# Nanobody changes at the interface with a putative pre-16S rRNA nuclease

Target, a putative pre-16S rRNA nuclease from Flavobacteriales: MLNKQHTKYIGIDYGKKRTGISISDHNKVISFPLDTIDTKKLMIYLEGLIPNEKIEKVIIGKPLKLNNQVHELENDIIKFIKSLKSIFPNIIIERVDERYTSKISNLIIRQSGIKQKSRMNKSIIDKISASLILESYLTMINK

Starting nanobody (VHH), numbered sequentially along the chain: EVQLVESGGGVVQPGGSLRLSCVASRISVALLQVAWYRQTPGNQRDWLATITILGNKYYADSVKGRFTVSRDNAKNTVYLQMNSLRPEDTALYYCRDDFNDYWGQGTLVTVSS

The two are predicted to dock like this:
Amino acid sequence: MLNKQHTKYIGIDYGKKRTGISISDHNKVISFPLDTIDTKKLMIYLEGLIPNEKIEKVIIGKPLKLNNQVHELENDIIKFIKSLKSIFPNIIIERVDERYTSKISNLIIRQSGIKQKSRMNKSIIDKISASLILESYLTMINK
Amino acid sequence: EVQLVESGGGVVQPGGSLRLSCVASRISVALLQVAWYRQTPGNQRDWLATITILGNKYYADSVKGRFTVSRDNAKNTVYLQMNSLRPEDTALYYCRDDFNDYWGQGTLVTVSS
Repeated sequence: MLNKQHTKYIGIDYGKKRTGISISDHNKVISFPLDTIDTKKLMIYLEGLIPNEKIEKVIIGKPLKLNNQVHELENDIIKFIKSLKSIFPNIIIERVDERYTSKISNLIIRQSGIKQKSRMNKSIIDKISASLILESYLTMINK
Repeated sequence: EVQLVESGGGVVQPGGSLRLSCVASRISVALLQVAWYRQTPGNQRDWLATITILGNKYYADSVKGRFTVSRDNAKNTVYLQMNSLRPEDTALYYCRDDFNDYWGQGTLVTVSS
């Protein structure tokens, strides 16, 4: 079992093409943006990150349902989780409902007074989303 | 590219108060996570306070109860309100954008009689 005082958590905003990643401090209080990467490269990225940063938990957003159908993205996430546990059997996976995180992200973008595609690149939005996913989890466990 | 400019430093007597400002350009402070640090000569920068995108506020034990971080979106500014100042608070104060890893040039605070 890892020494908890030296481990960190990461947050993942899993997307079809791109994935945003955030990381906690060792006290598991503050979320920091880390990276935005191609989703097809996510497993290779985590194979380096998890041992190097001593990652204990991976917090993954649960996509919003836009209708009553099972979301295709969630099926990809489930496959990703199975692959990740195969490589890292002791890793802890937590899921966070993105409904409130997505509403807050959209509200912040509107408050900036800037149209999303005219003022921000998608990499910054992905980092913000990943940071919000992890912060939501950290807030819940540290209350 | 995001830029941050600190201001509000100066000389103040022990027990006094000072408000530092961190003005952002090219992005709204509502989309940033901003942290305050300070540095004395020969030492590493010490973390003091952070305000997150969600508005959560965190403080180092050394300043908890005396310093308050806040955000004013209309002025695109993050503030550090420093109360009950002590001589050991004398330092160069920086704000940092955690998303873009930018540091300002710092603003000097001197606490002396």

All structures and outcomes here are computed predictions, and none has been confirmed by experiment.

## CDR2 and CDR3 contacts

The starting nanobody is the first reference, meaning the best design so far. The first variant makes Thr52→Arg and Tyr58→Ser in CDR2, where Thr52 hydrogen-bonds to target Glu135 and Tyr58 rests against target Val29 and Ile30. The result is a large predicted loss, with no reliable binding pose. Arginine complements glutamate in charge but may be too long for this spot, while serine probably leaves two hydrophobic target residues uncovered.

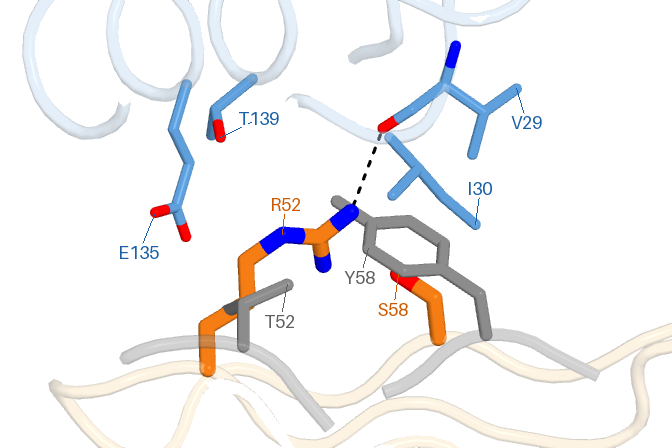
Thr52→Arg and Tyr58→Ser, with old side chains in gray, new ones in orange, and target Val29, Ile30, Glu135 and Thr139 in blue. Here and below, any dashes link polar atoms that lie close in one sampled model; the text counts only contacts that most of the models share.

Thr50→Asp alters a CDR2 residue that touches target Ile30, and Phe99→Leu replaces a CDR3 ring lying against target Pro33, Ile128 and Ser131. This variant is expected to be a much weaker binder, and its placement on the target is uncertain. A charge beside isoleucine is a plausible cause, although neither change is tested alone.

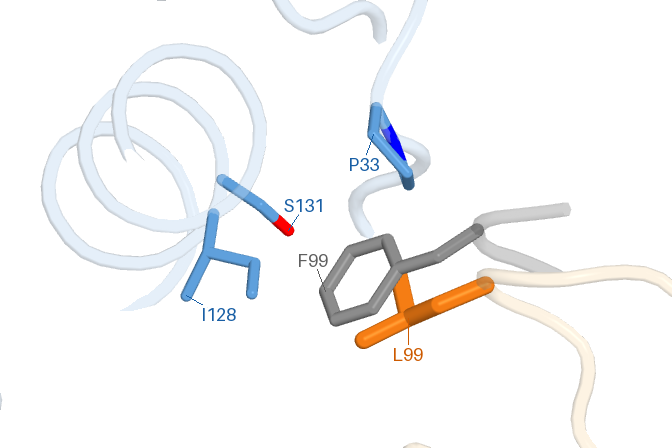
Phe99→Leu beside target Pro33, Ile128 and Ser131.

Leu54→Phe and Phe99→Tyr enlarge two binder side chains. Leu54 contacts target Ile104, Leu132 and Glu135, while Phe99 occupies the patch by target Pro33. The pair is predicted to impair binding. Phe54 keeps the leucine's partners and adds target Tyr100, but Tyr99 loses target Ser131, and binder Ile53 loses target Ile128. The added bulk may disturb neighboring contacts more than the new contact repays.

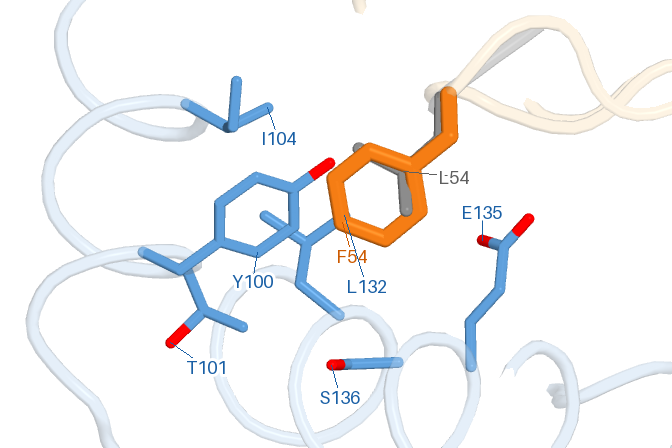
Leu54→Phe among target residues including Tyr100, Ile104, Leu132 and Glu135.

## CDR1 together with the other loops

Leu31→Phe changes a CDR1 residue that meets target Ile108, Met120 and Ile128. It comes with Leu54→His, at the contact with target Ile104, Leu132 and Glu135. A large predicted loss follows, and no dependable complex emerges. Phenylalanine could crowd its site, and histidine could be too polar for a largely hydrophobic one.

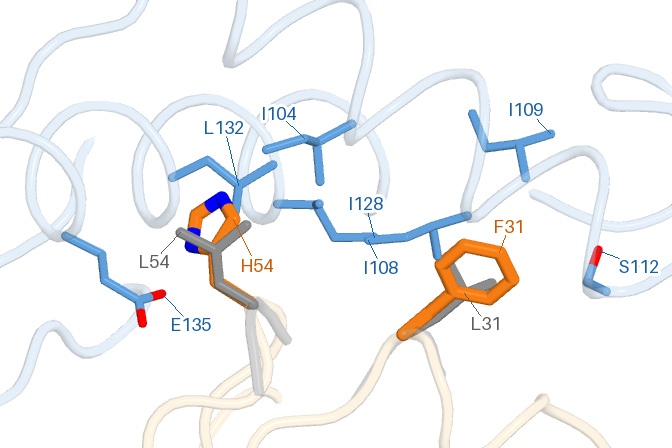
Leu31→Phe and Leu54→His, laid onto the reference pose, with target residues including Ile104, Ile108, Ile128 and Leu132.

The next variant combines Thr52→Lys, at the hydrogen bond to target Glu135, with Asp98→Leu, at the CDR3 contact with target Phe32. It is predicted to impair binding severely and has no trustworthy pose. Lysine near an acid and leucine near an aromatic ring both sound reasonable, but such pairings help only if the side chains fit the available space.

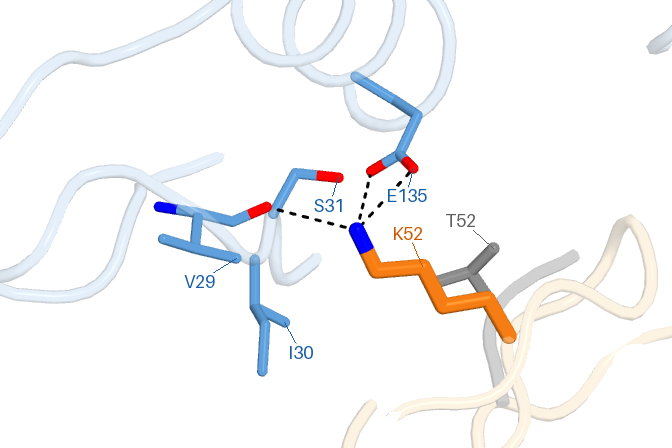
Thr52→Lys with target Val29, Ile30, Ser31 and Glu135.

Gln33→Ser shortens a CDR1 residue that hydrogen-bonds to the backbone of target Ser31, and Thr52→Lys again replaces a partner of target Glu135. The nanobody is expected to be a far weaker binder and cannot be placed with confidence. Serine may not reach as far as glutamine, so two polar anchors could be lost together.

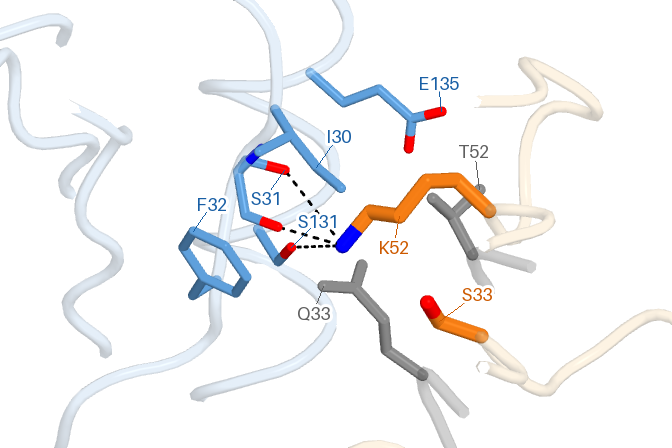
Thr52→Lys and Gln33→Ser near target Ile30, Ser31, Phe32, Ser131 and Glu135.

Gln33→Thr affects that same bond to target Ser31, while Phe99→Tyr adds a hydroxyl to the ring on target Pro33 and Ile128. The predicted loss is large. No clear pose results, whereas the earlier Tyr99 variant retains one, which casts suspicion on the short, branched threonine without proving it responsible.

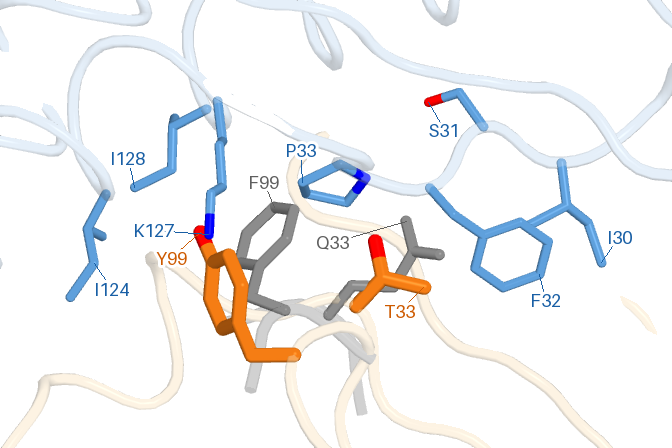
Phe99→Tyr and Gln33→Thr with target residues including Ser31, Pro33 and Ile128.

Gln33→Met and Thr50→Leu put hydrophobic side chains at the binder positions that meet target Ser31 and Ile30, respectively. Together they are predicted to impair binding greatly, leaving the arrangement of the complex unresolved. Methionine is about as long as glutamine but lacks its hydrogen-bonding amide, and leucine may need more room than position 50 offers.

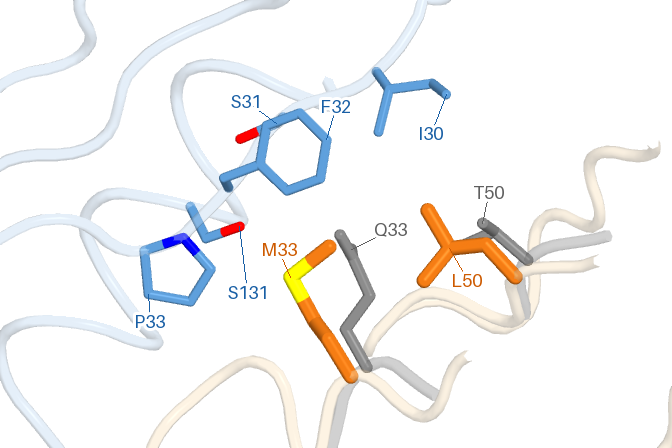
Gln33→Met and Thr50→Leu beside target Ile30, Ser31, Phe32, Pro33 and Ser131.

## The target's Val29–Pro33 stretch and Glu135 helix

Leu54→Ile moves the branch point of the side chain on target Ile104, Leu132 and Glu135, and Phe99→Lys replaces the ring on target Pro33, Ile128 and Ser131. The variant is expected to be a much weaker binder. With no reliable pose to inspect, one likely explanation is a charge on a mostly nonpolar patch, though the shape of Ile54 may also matter.

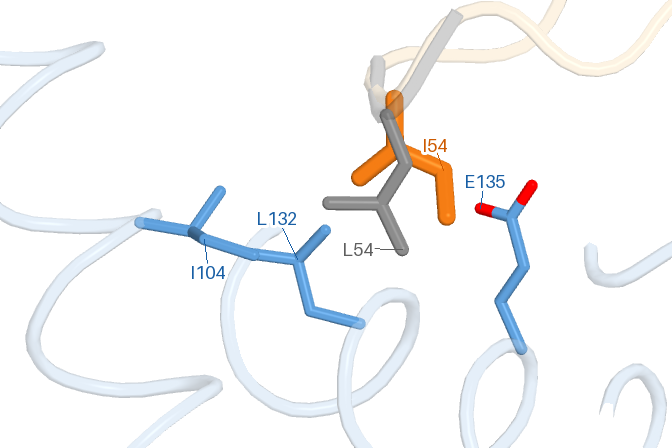
Leu54→Ile with target Ile104, Leu132 and Glu135.

Tyr58→Phe removes the hydroxyl from the ring on target Val29 and Ile30, and Phe99→Ile shrinks the residue on target Pro33, Ile128 and Ser131. This gives a predicted gain, and both changes enter the reference. Phe58 keeps the tyrosine's partners, Ile99 touches only target Pro33, and binder Ile53 loses target Ile128. These contacts do not explain the gain. Possibly a less polar ring or a smaller CDR3 side chain lets the nanobody settle more comfortably.

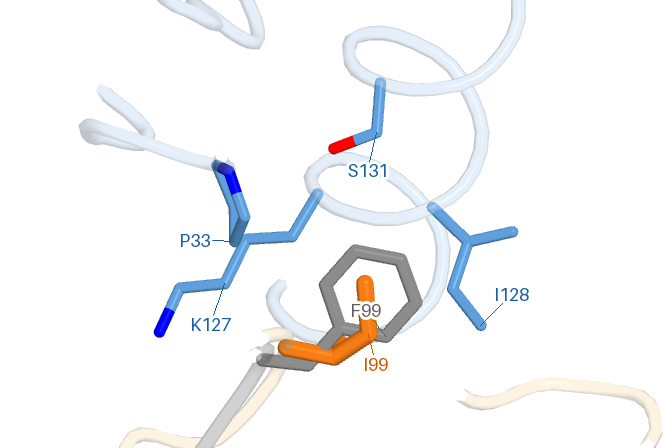
Phe99→Ile beside target Pro33, Lys127, Ile128 and Ser131.

On this new reference, Thr52→Ser and Asn56→Met alter two CDR2 residues that hydrogen-bond to target Glu135, with Asn56 also bonding to target Thr139. The outcome is a large predicted loss, and the pose becomes uncertain. Serine retains a hydroxyl, but methionine cannot reproduce asparagine's bonds, so the polar network probably suffers.

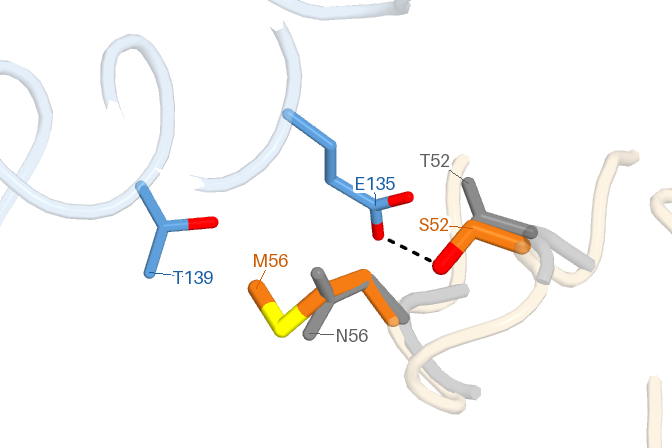
Asn56→Met and Thr52→Ser with target Glu135 and Thr139.

Ile53→Leu reshapes a CDR2 residue that now touches only target Leu132, and Lys57→Thr changes one with no consistent target contact. The pair is predicted to improve binding, and both changes are carried forward. Leu53 reaches target Ile128 as well as Leu132, while Thr57 has no steady partner. Elsewhere, the backbone of binder Arg26 gains a hydrogen bond to target Gln111, and binder Thr50 regains contact with target Ile30. Leucine's shape may suit the helix surface better, although an indirect contribution from Thr57 remains possible.

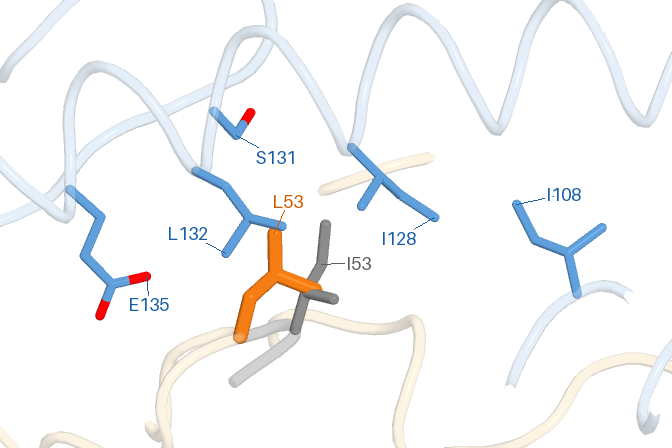
Ile53→Leu among target Ile108, Ile128, Ser131, Leu132 and Glu135.

## CDR1 at target Gln111

Ile27→Pro and Ser28→Asp change two binder residues that engage target Gln111, the first by packing and the second through a backbone hydrogen bond. Predicted binding is essentially unchanged, so the reference stays. The pose shifts: Pro27 has no lasting contact, Asp28 only grazes target Ser112 and Gly113, binder Arg26 loses its bond to target Gln111, and binder Leu31 leaves target Leu107 and Gln111. New contacts from binder Leu54 to target Ile104 and from binder Ile99 to target Ile128 may compensate.

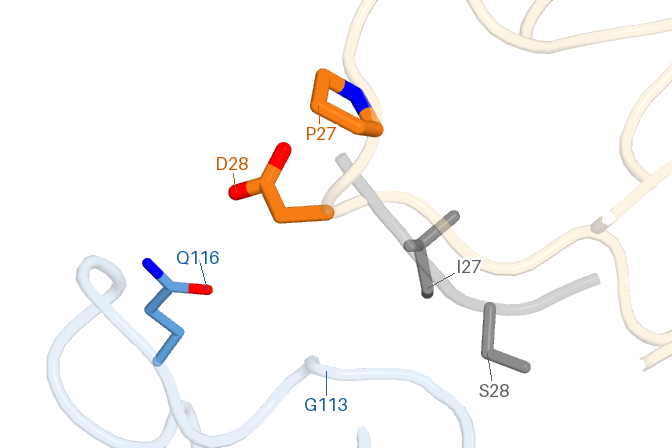
Ser28→Asp and Ile27→Pro near target Gly113 and Gln116, with the old binder laid onto the new pose.

## CDR2 and CDR3 around target Pro33 and Leu132

Phe58→Tyr and Ile99→Phe restore two starting residues, at the binder's contacts with target Val29 and Ile30 and with target Pro33. This variant is expected to be a much weaker binder than the reference. Tyr58 keeps the same partners, and Phe99 adds target Lys127, Ile128 and Ser131, yet binder Arg26, Ile27 and Ser28 all lose target Gln111. The larger residues may hold the nanobody in a way that costs CDR1 its grip, so extra local contact need not help the whole interface.

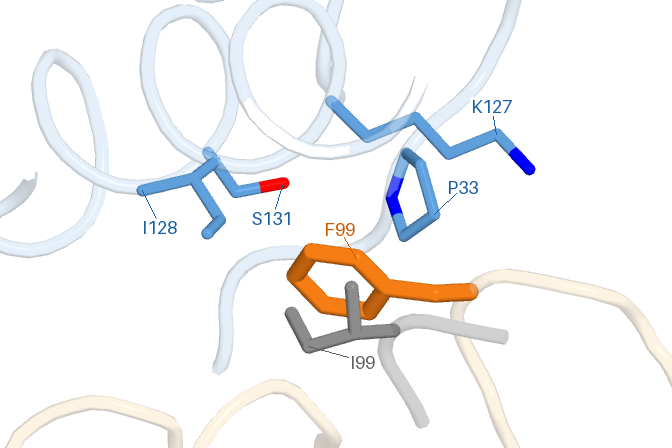
Ile99→Phe with target Pro33, Lys127, Ile128 and Ser131.

Thr52→Tyr and Leu54→His introduce rings at two binder positions that hydrogen-bond to target Glu135. Leu54 does so through its backbone and also lies against target Tyr100 and Leu132. The changes are predicted to impair binding sharply, and no convincing pose remains. Tyrosine probably cannot place its hydroxyl where threonine does, and histidine may be a poor substitute for leucine's nonpolar surface.

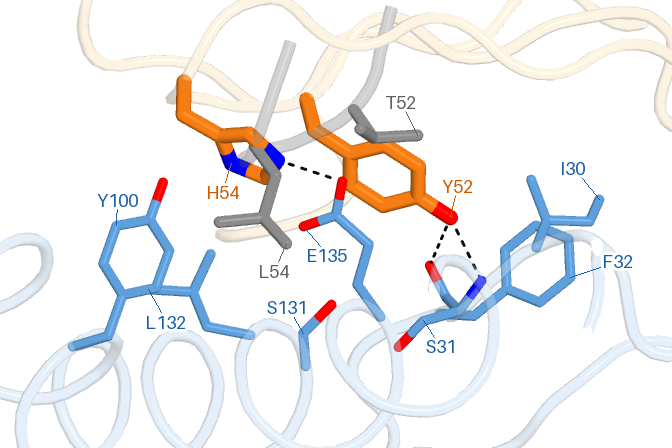
Leu54→His and Thr52→Tyr with target residues including Tyr100, Leu132 and Glu135.

Leu53→Met changes the binder's contact with target Ile128 and Leu132, and Ile99→Lys changes its contact with target Pro33. They bring a large predicted loss and an ill-defined complex. Both variants containing Lys99 fare this way, which suggests that charge is unwelcome there, though each carries a second change.

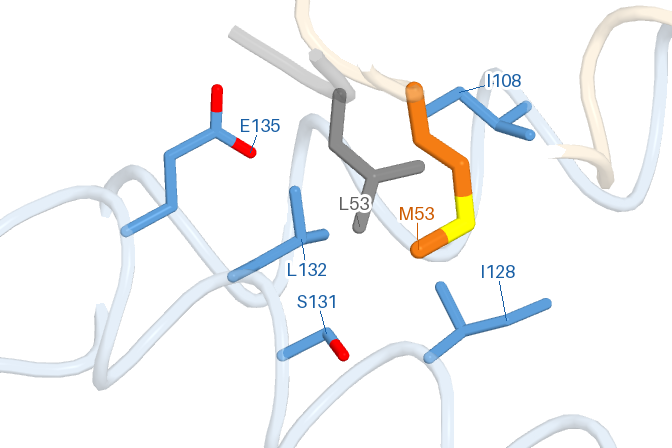
Leu53→Met beside target Ile108, Ile128, Ser131, Leu132 and Glu135.

Leu53→Tyr enlarges the side chain on target Ile128 and Leu132, while Asn56→Thr shortens the one bonded to target Glu135 and Thr139. A far weaker binder is expected, and its position on the target is unclear. The ring may crowd the helix, and threonine may fall short of asparagine's hydrogen-bond partners.

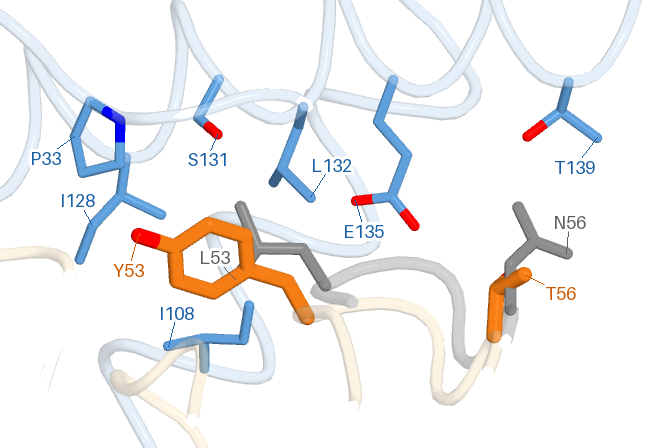
Leu53→Tyr and Asn56→Thr with target residues including Ile128, Leu132, Glu135 and Thr139.

Leu53→Ile returns the starting residue to the contact with target Ile128 and Leu132, and Ile99→Asp replaces the residue on target Pro33 with an acid. The predicted loss is again large, with no credible pose. Since Ile53 supports a defined complex in earlier references, the charge at position 99 is the likelier cause.

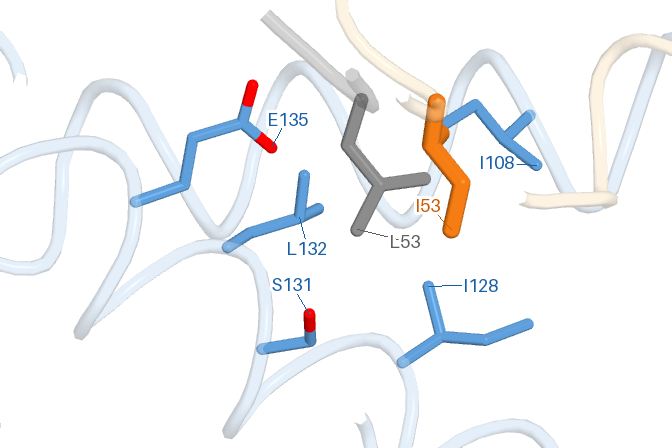
Leu53→Ile among target Ile108, Ile128, Ser131, Leu132 and Glu135.

## The whole interface

The best design carries Ile53→Leu, Lys57→Thr, Tyr58→Phe and Phe99→Ile. It is expected to be a much stronger binder than the starting nanobody, and its interface is predicted with confidence.

Final sequence: EVQLVESGGGVVQPGGSLRLSCVASRISVALLQVAWYRQTPGNQRDWLATITLLGNTFYADSVKGRFTVSRDNAKNTVYLQMNSLRPEDTALYYCRDDINDYWGQGTLVTVSS

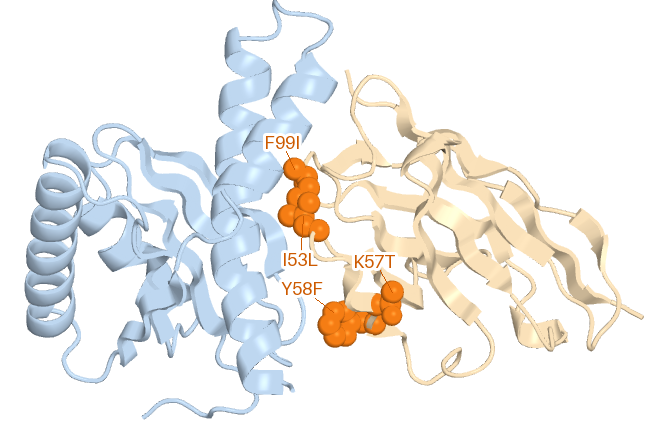
The final complex, with the target in pale blue, the binder in pale orange and the side chains that differ from the start as orange spheres.

The predictions favor a binder that meets target Glu135 and Thr139 with compact polar side chains, as Thr52 and Asn56 do, and reaches the backbone of target Ser31 with Gln33. Around these anchors they favor moderately sized hydrophobic residues: Leu53 on target Ile128 and Leu132, Leu54 on target Tyr100 and Leu132, Phe58 on target Val29 and Ile30, and Ile99 on target Pro33. Binder Thr50 and Asp98 add contacts with target Ile30 and Phe32. CDR1 engages target Gln111, although a shifted pose with different residues at 27 and 28 does about as well.

The predictions disfavor variants with a charge at binder position 50 or 99, a long or bulky residue at 52, a ring at 31, 53 or 54, or the loss of the amide at 33 or 56. Because every variant makes two changes, these preferences for single positions remain inferences. Overall, the modelled interface seems to reward a close fit across all three loops more than added bulk or an opposite charge aimed at target Glu135.